# Side-chain substitutions in a minibinder against ribonuclease VapC

This site on ribonuclease VapC from Sphingomonadales poses a mixed chemical problem. Its nonpolar side chains lie among acidic and basic ones, so a binder must cover greasy surface while accommodating charges that would otherwise face water.

Target sequence: MTEPAFLLDTNILIYLIDGTSETLRARVEDREPGELITSTLCVAEAAFGLRDDPAAQARLDMLLDIVKPAPFTLEAARQFPGVPFRRGKLDRFIAAHVLALGLVLVTNNPGDFADVPNLRIENWTI

Starting 74-residue minibinder: MSPYVRRLIRRLFWKSLMYRMTMVVIKADPGDKKALKSAKKIGRRMARLEEKLPVAIANGGAEPDDDDDDDDDN

Backbone model:
Amino acid sequence: MTEPAFLLDTNILIYLIDGTSETLRARVEDREPGELITSTLCVAEAAFGLRDDPAAQARLDMLLDIVKPAPFTLEAARQFPGVPFRRGKLDRFIAAHVLALGLVLVTNNPGDFADVPNLRIENWTI
Amino acid sequence: MSPYVRRLIRRLFWKSLMYRMTMVVIKADPGDKKALKSAKKIGRRMARLEEKLPVAIANGGAEPDDDDDDDDDN
């Protein structure tokens, strides 16, 4: 079984189910399926945004069968003080989760995370 | 298994998933021209990979000297 290496953020999940980035698709296709995971926090954000779109919900479920959501754990919560505070931002918790897992965050908005020390970030949309 | 054959299988796996997701869009809206175009493109690329795979296996998993990257349609 391949070990996870990359955590996909919410927008990356959406781009994959909608096919909006050829560059992203090509980067994903070069990975073993087990290398890619996401966070239950990203799933929560995606589920909220897609709440009125049953076809998109179905596609998300198909993707999540392969890109498994990791639960937000006590270990992840303990990383939170090391993530710079930004009021009302879910991305602060996502950053803490990636740090706890020791993975690379895949996002199309690396600037949102540039202030987080020791966070490895890649943008697969470029 | 050779790295080349593994790459072909991996790419085919992901394209199959993307194709099935595109078919969900088409079933919900059969007039979605963007989804129809996408399904056609993915289908052609899957067909090319399906042609390459048995040839690669027959050649002991060797990658051809002329690297024809199907995903680079620039």
């Amino acid at each position: 079984m391949t070990e996870p290496a990359f955590l996909l953020d919410t927008n990356i999940l959406i781009y994959l189910i909608d096919g909006t980035s050829e560059t992203l698709r090509a980067r994903v296709e070069d990975r073993e399926p087990g290398e890619l995971i996401t966070s239950t926090l990203c799933v929560a954000e995606a589920a909220f945004g897609l709440r009125d779109d049953p076809a998109a919900q179905a596609r998300l479920d198909m993707l999540l069968d392969i890109v498994k959501p990791a639960p937000f754990t006590l270990e992840a919560a303990r990383q939170f003080p090391g993530v710079p505070f930004r009021r009302g931002k879910l991305d602060r918790f996502i950053a803490a989760h990636v740090l706890a897992l020791g993975l690379v965050l895949v996002t199309n908005n690396p600037g949102d995370f540039a202030d987080v020390p020791n966070l490895r970030i890649e943008n697969w949309t470029i | 298994m050779s790295p080349y054959v593994r790459r072909l299988i991996r790419r085919l796996f992901w394209k199959s998933l993307m194709y099935r997701m595109t078919m969900v869009v088409i079933k919900a809206d059969p007039g979605d021209k963007k989804a129809l175009k996408s399904a056609k493109k993915i289908g052609r690329r899957m067909a090319r990979l399906e042609e390459k795979l048995p040839v690669a296996i027959a050649n002991g998993g060797a990658e051809p000297d002329d690297d024809d990257d199907d995903d680079d349609d620039n």

Every structure and binding outcome here is computed, not measured. The binder's first helix makes most of the initial contacts. Each mutant derives from the working design, the best so far, which begins as the starting sequence.

## F13I, W14V, M21D, D71R

With F13I, W14V, M21D and D71R, predicted association is strongly disfavored. Binder Phe13 and Trp14 originally cover target Pro33 and Ile66, while Met21 meets target Ile17, Arg59 and Met62. The mutant has no reliable pose. Shrinking the aromatics and introducing charge plausibly spoils nonpolar packing.

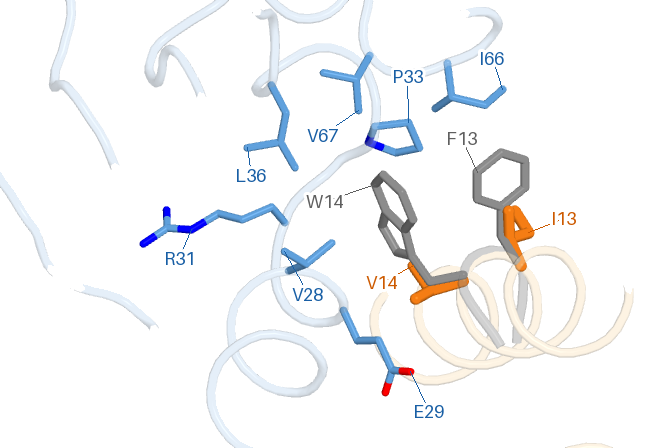
W14V and F13I overlaid on the earlier pose near target Val28, Pro33 and Ile66, with old side chains gray, new ones orange and target residues blue. Dashes in these pictures mark polar contacts in a single prediction; some don't hold up in repeat predictions, and the text doesn't count them.

## R11N, K15H, R20W, V25D

Once R11N, K15H, R20W and V25D are made, the modelled interaction is severely undermined. Binder Arg11 and Lys15 normally form salt bridges with target Asp30 and Glu29. Losing these positive charges may help explain why no dependable placement emerges.

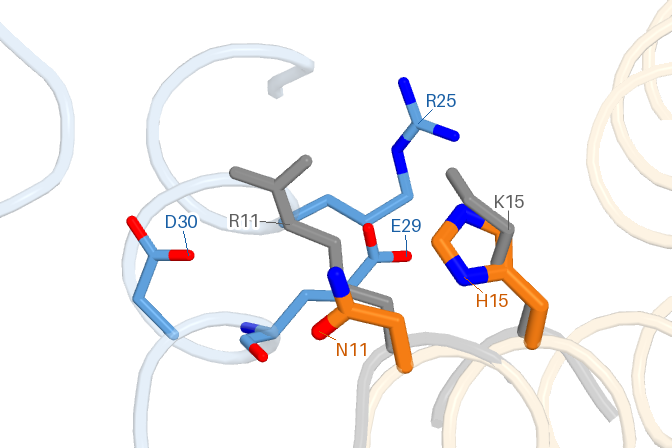
K15H and R11N overlaid on the earlier pose beside target Glu29 and Asp30.

## K15Y, V25W

Prediction places K15Y with V25W far below the working design. Tyrosine cannot replace binder Lys15's charge pairing with target Glu29, and tryptophan may crowd target Arg59, where the binder's Val25 rests. Without a trustworthy pose, both explanations remain inferences.

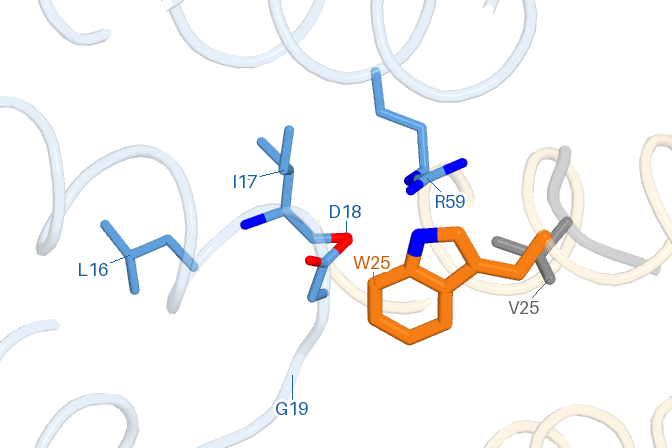
V25W overlaid on the earlier pose near target Ile17 and Arg59.

## K15A, R20E, M21E, V24F

As a result of K15A, R20E, M21E and V24F, much predicted affinity is lost. The binder's position becomes uncertain. Alanine removes a partner for target Glu29, glutamate probably suits the surface at target Ile17 and Met62 poorly, and phenylalanine adds bulk where valine met target Ala55.

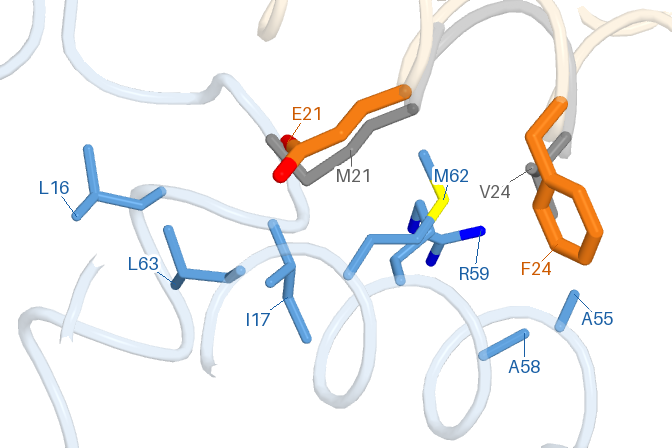
M21E and V24F with target Ile17, Ala55, Arg59 and Met62.

## L17R, A28Y

For the L17R, A28Y mutant, we'd expect weaker binding than the working design's. Binder Leu17 lies against target Met62, whereas arginine meets target Ile66. Binder Tyr28 reaches target Pro54 and Ala55, and Val24 loses the latter contact. Charge on a nonpolar surface may outweigh the added packing.

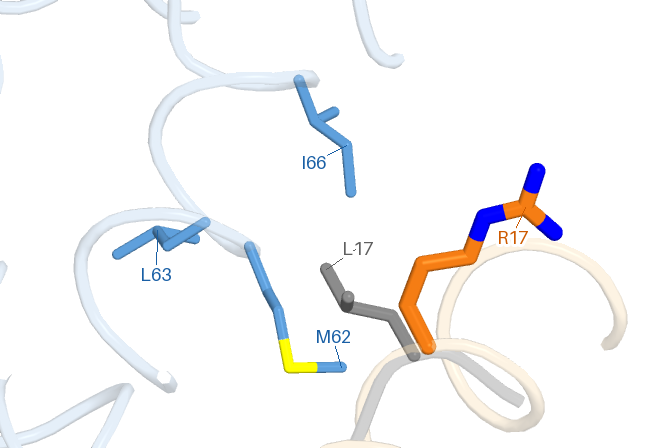
L17R with target Met62, Leu63 and Ile66.

## F13W, R45Q

For the binder carrying F13W and R45Q, computed association is disfavored. Tryptophan covers target Pro33 and Ile66 just as phenylalanine does, and binder position 45 in the second helix has no lasting contact either way. The contacts leave this decline unexplained.

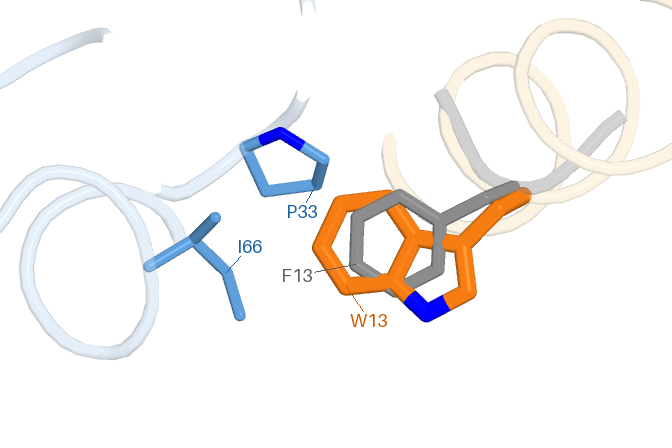
F13W with target Pro33 and Ile66.

## R11Y, A28V

Once R11Y and A28V are made, the predicted interaction is roughly preserved. Binder Tyr11 still leans on target Glu29 and replaces the salt bridge to target Asp30 with a hydrogen bond, apparently an adequate exchange. Binder position 28 still only grazes target Ala55. Neither substitution is kept.

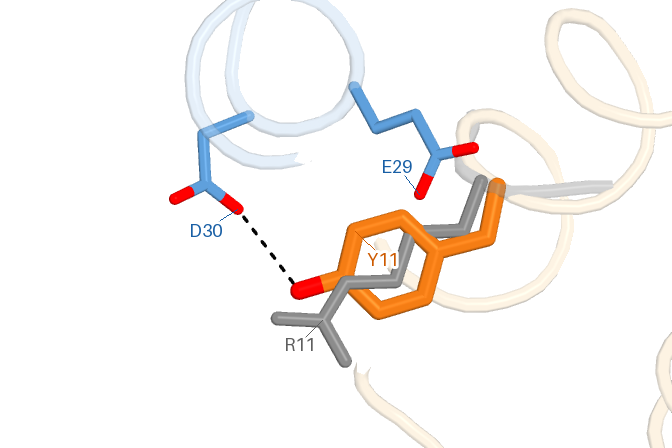
R11Y with target Glu29 and Asp30.

## S38R, K41R

Modelling places S38R with K41R above the working design. In the binder's second helix, Arg38 now brushes target Asp18 and Gly19. Binder Arg41 keeps the salt bridge to target Glu22 without lysine's closeness to positive target Arg25, which now pairs with Asp71 in the binder's tail. Better charge matching may explain the gain. Both substitutions are carried forward.

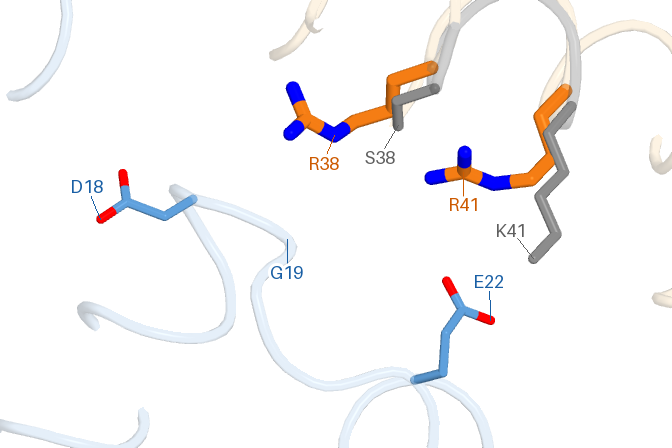
K41R and S38R with target Asp18, Gly19 and Glu22.

## R10H, R45F

With R10H and R45F, computed affinity drops sharply. Binder Arg10 hydrogen-bonds to target Asp30's backbone and pairs with target Glu32, whereas the shorter histidine merely rests against Glu32. Binder Arg45 bridges to target Glu22 in the current working design, but phenylalanine makes no stable contact. The tail's salt bridge also disappears, so several polar losses may contribute.

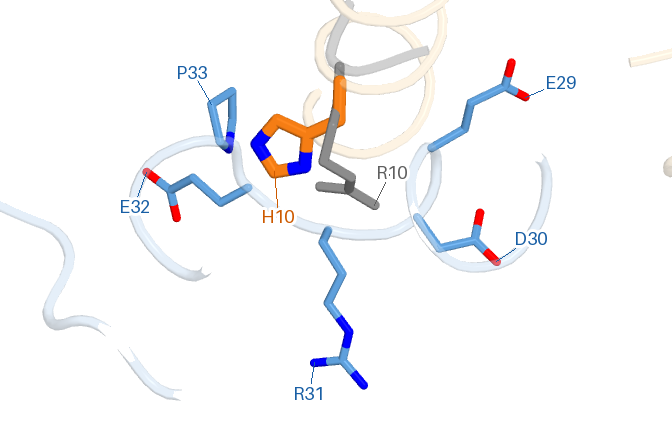
R10H with target Asp30, Arg31 and Glu32.

## R11A, R45N

For R11A with R45N, we'd expect weaker binding. Both positions give up salt bridges, to target Asp30 and Glu22 respectively. Binder Arg10 picks up the pairing with Asp30, apparently without fully compensating.

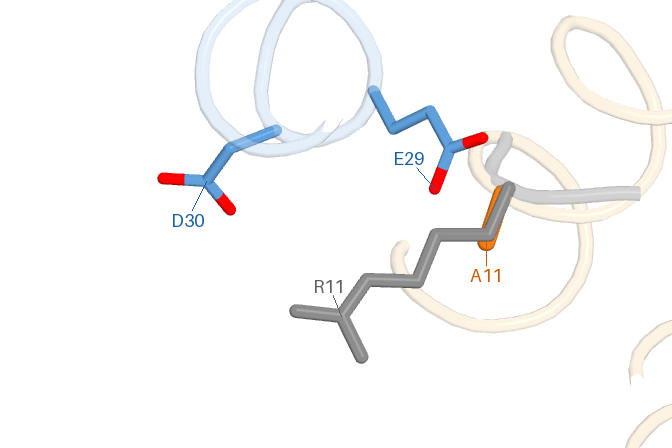
R11A with target Glu29 and Asp30.

## R11F, D71N

For the binder carrying R11F and D71N, predicted association is heavily disfavored. Binder Phe11 touches target Glu29 but has neither arginine's charge nor tyrosine's hydroxyl to offer target Asp30. Salt bridges from binder positions 71 and 45 to target Arg25 and Glu22 also vanish, so the cost may be shared.

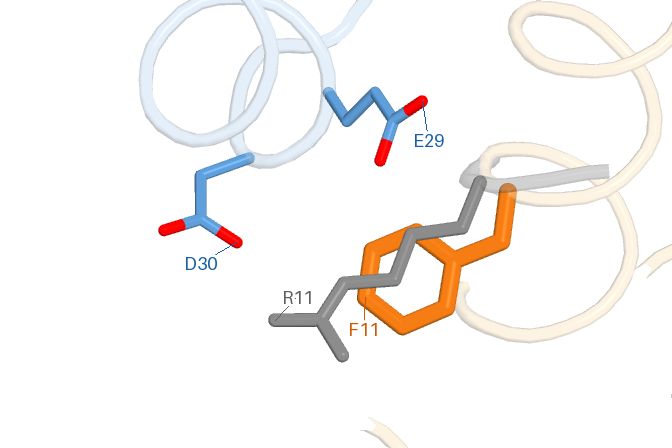
R11F with target Glu29 and Asp30.

## V5I, E63D

Once V5I and E63D are made, the modelled interaction is weakened. Neither position, in the first helix or the tail, steadily touches the target before or after. Binder Asp71 loses its pairing with target Arg25, but direct contacts offer no explanation.

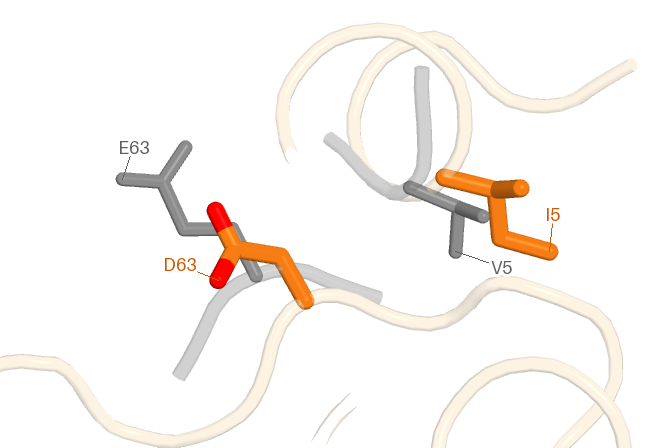
V5I and E63D, with no target residue near enough to draw.

## F13I, L17M, M21Y, V25K

Prediction puts F13I, L17M, M21Y and V25K together far below the working design. All alter the first helix's nonpolar face, and no credible pose results. Tyrosine may be too bulky near target Met62, while lysine could repel target Arg59.

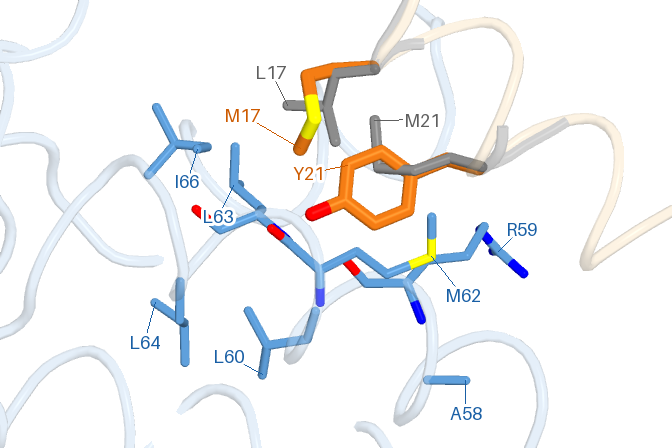
M21Y and L17M overlaid on the earlier pose near target Arg59, Met62 and Ile66.

## R7Y, R11Y, W14L, R20N

As a result of R7Y, R11Y, W14L and R20N, predicted affinity falls steeply. No arrangement is convincing. Binder Trp14 normally hydrogen-bonds to the backbone of target Val28 and Arg31 while nestling against target Pro33, Leu36 and Ile66. Leucine lacks both the ring and its hydrogen-bond donor, making it a likely but unisolated cause.

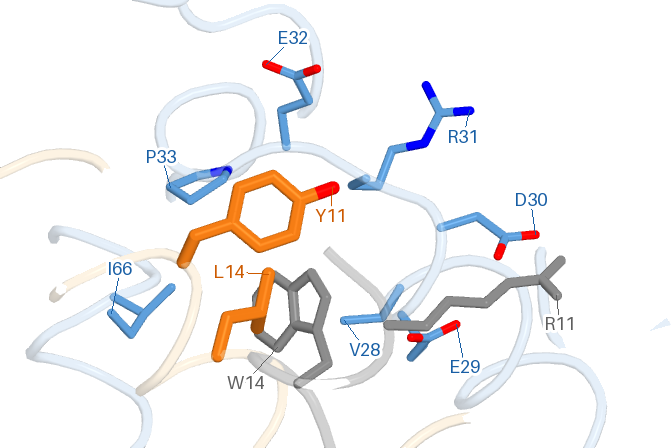
W14L and R11Y with target Val28, Asp30, Arg31 and Pro33.

## W14H, M18E, R20F, R38N

For W14H, M18E, R20F and R38N, we'd expect far weaker binding. The binder shifts: His14 only skims target Glu29 and Arg31, Glu18 loses methionine's contact with target Arg25, and Asn38 is disengaged. Binder Phe20 settles on target Leu16, Ile17, Arg59, Leu63 and Ile66, which seemingly cannot replace the original anchoring.

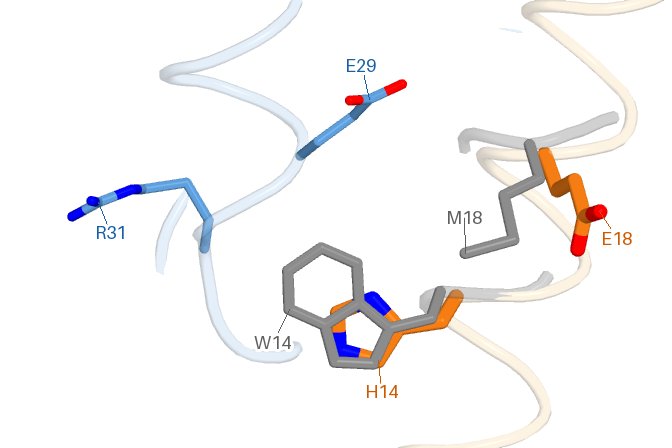
W14H and M18E near target Glu29 and Arg31, with the old binder overlaid on the new pose.

## M18F, M21I, G43A, D71N

For the binder carrying M18F, M21I, G43A and D71N, predicted association is favored over the working design. Binder Phe18 extends methionine's contact with target Arg25 to target Leu16, Val28 and Glu29. Binder Ile21 retains target Ile17, Arg59 and Met62. Elsewhere, binder Leu17 gains target Ile66, and Arg38 hydrogen-bonds to target Asp18's backbone.

Binder Ala43 makes no stable contact but may steady the second helix, while Asn71 gives up the tail's salt bridge. Broader aromatic packing is a plausible reason for the gain, though no substitution is isolated. All four are carried forward.

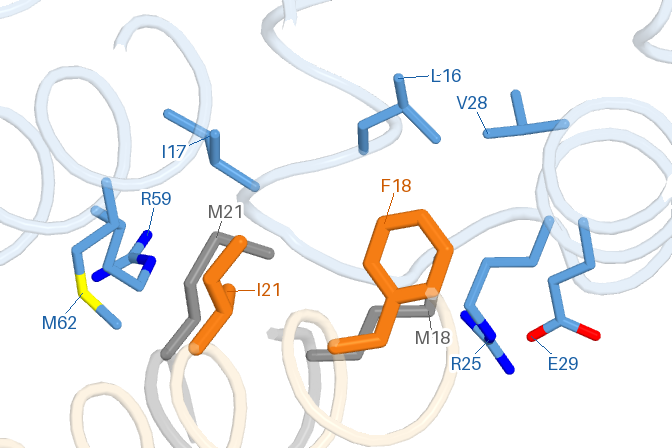
M21I and M18F with target Leu16, Ile17, Arg25, Val28 and Met62.

## R10H, R11K, F13I, K15F

Once R10H, R11K, F13I and K15F are made, the computed interaction is undermined. Binder Lys11 preserves the salt bridge to target Asp30, but His10 and Phe15 forfeit those to target Glu32 and Glu29. Binder Ile13 no longer reaches target Ile66. New contacts, including binder Arg45 pairing with target Glu29, apparently fall short of compensating.

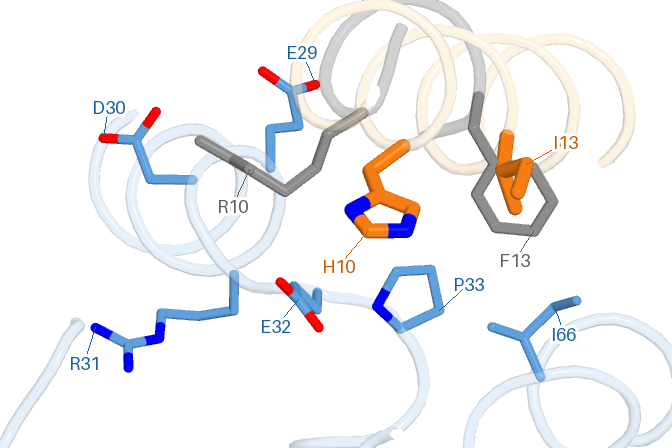
R10H and F13I with target Asp30, Glu32, Pro33 and Ile66.

## The design carrying M18F, M21I, S38R, K41R, G43A and D71N

The best design overall has a confidently modelled interface and is predicted to bind far better than the start.

Final sequence: MSPYVRRLIRRLFWKSLFYRITMVVIKADPGDKKALKRAKRIARRMARLEEKLPVAIANGGAEPDDDDDDNDDN

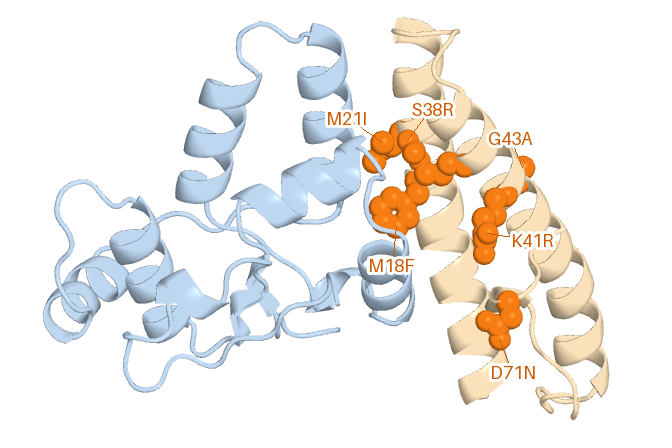
The whole final complex, with the target pale blue, the binder pale orange and side chains differing from the start as orange spheres.

## What this target wants from a binder

The predictions favor a helix with a nonpolar face built around binder Trp14, which combines packing with hydrogen bonds to the target backbone. Phenylalanines at binder positions 13 and 18 flank it. Aliphatic side chains at 17, 21, 24 and 25 continue the face across target Ile17, Arg59, Met62 and Ile66.

Alongside, the predictions favor binder Arg10, Arg11 and Lys15 opposite target Glu32, Asp30 and Glu29, although a hydrogen-bonding tyrosine appears tolerable at 11. In the second helix, Arg38 and Arg41 are favored as a pair, with Arg38 reaching the backbone of target Asp18 and Gly19.

Because the substitutions come in groups, the cautions are inferences. The predictions argue against shrinking binder Trp14, replacing Phe13, putting charge on the nonpolar face, adding aromatic bulk at 21, 24 or 25, and removing the polar partners of the target's acidic residues.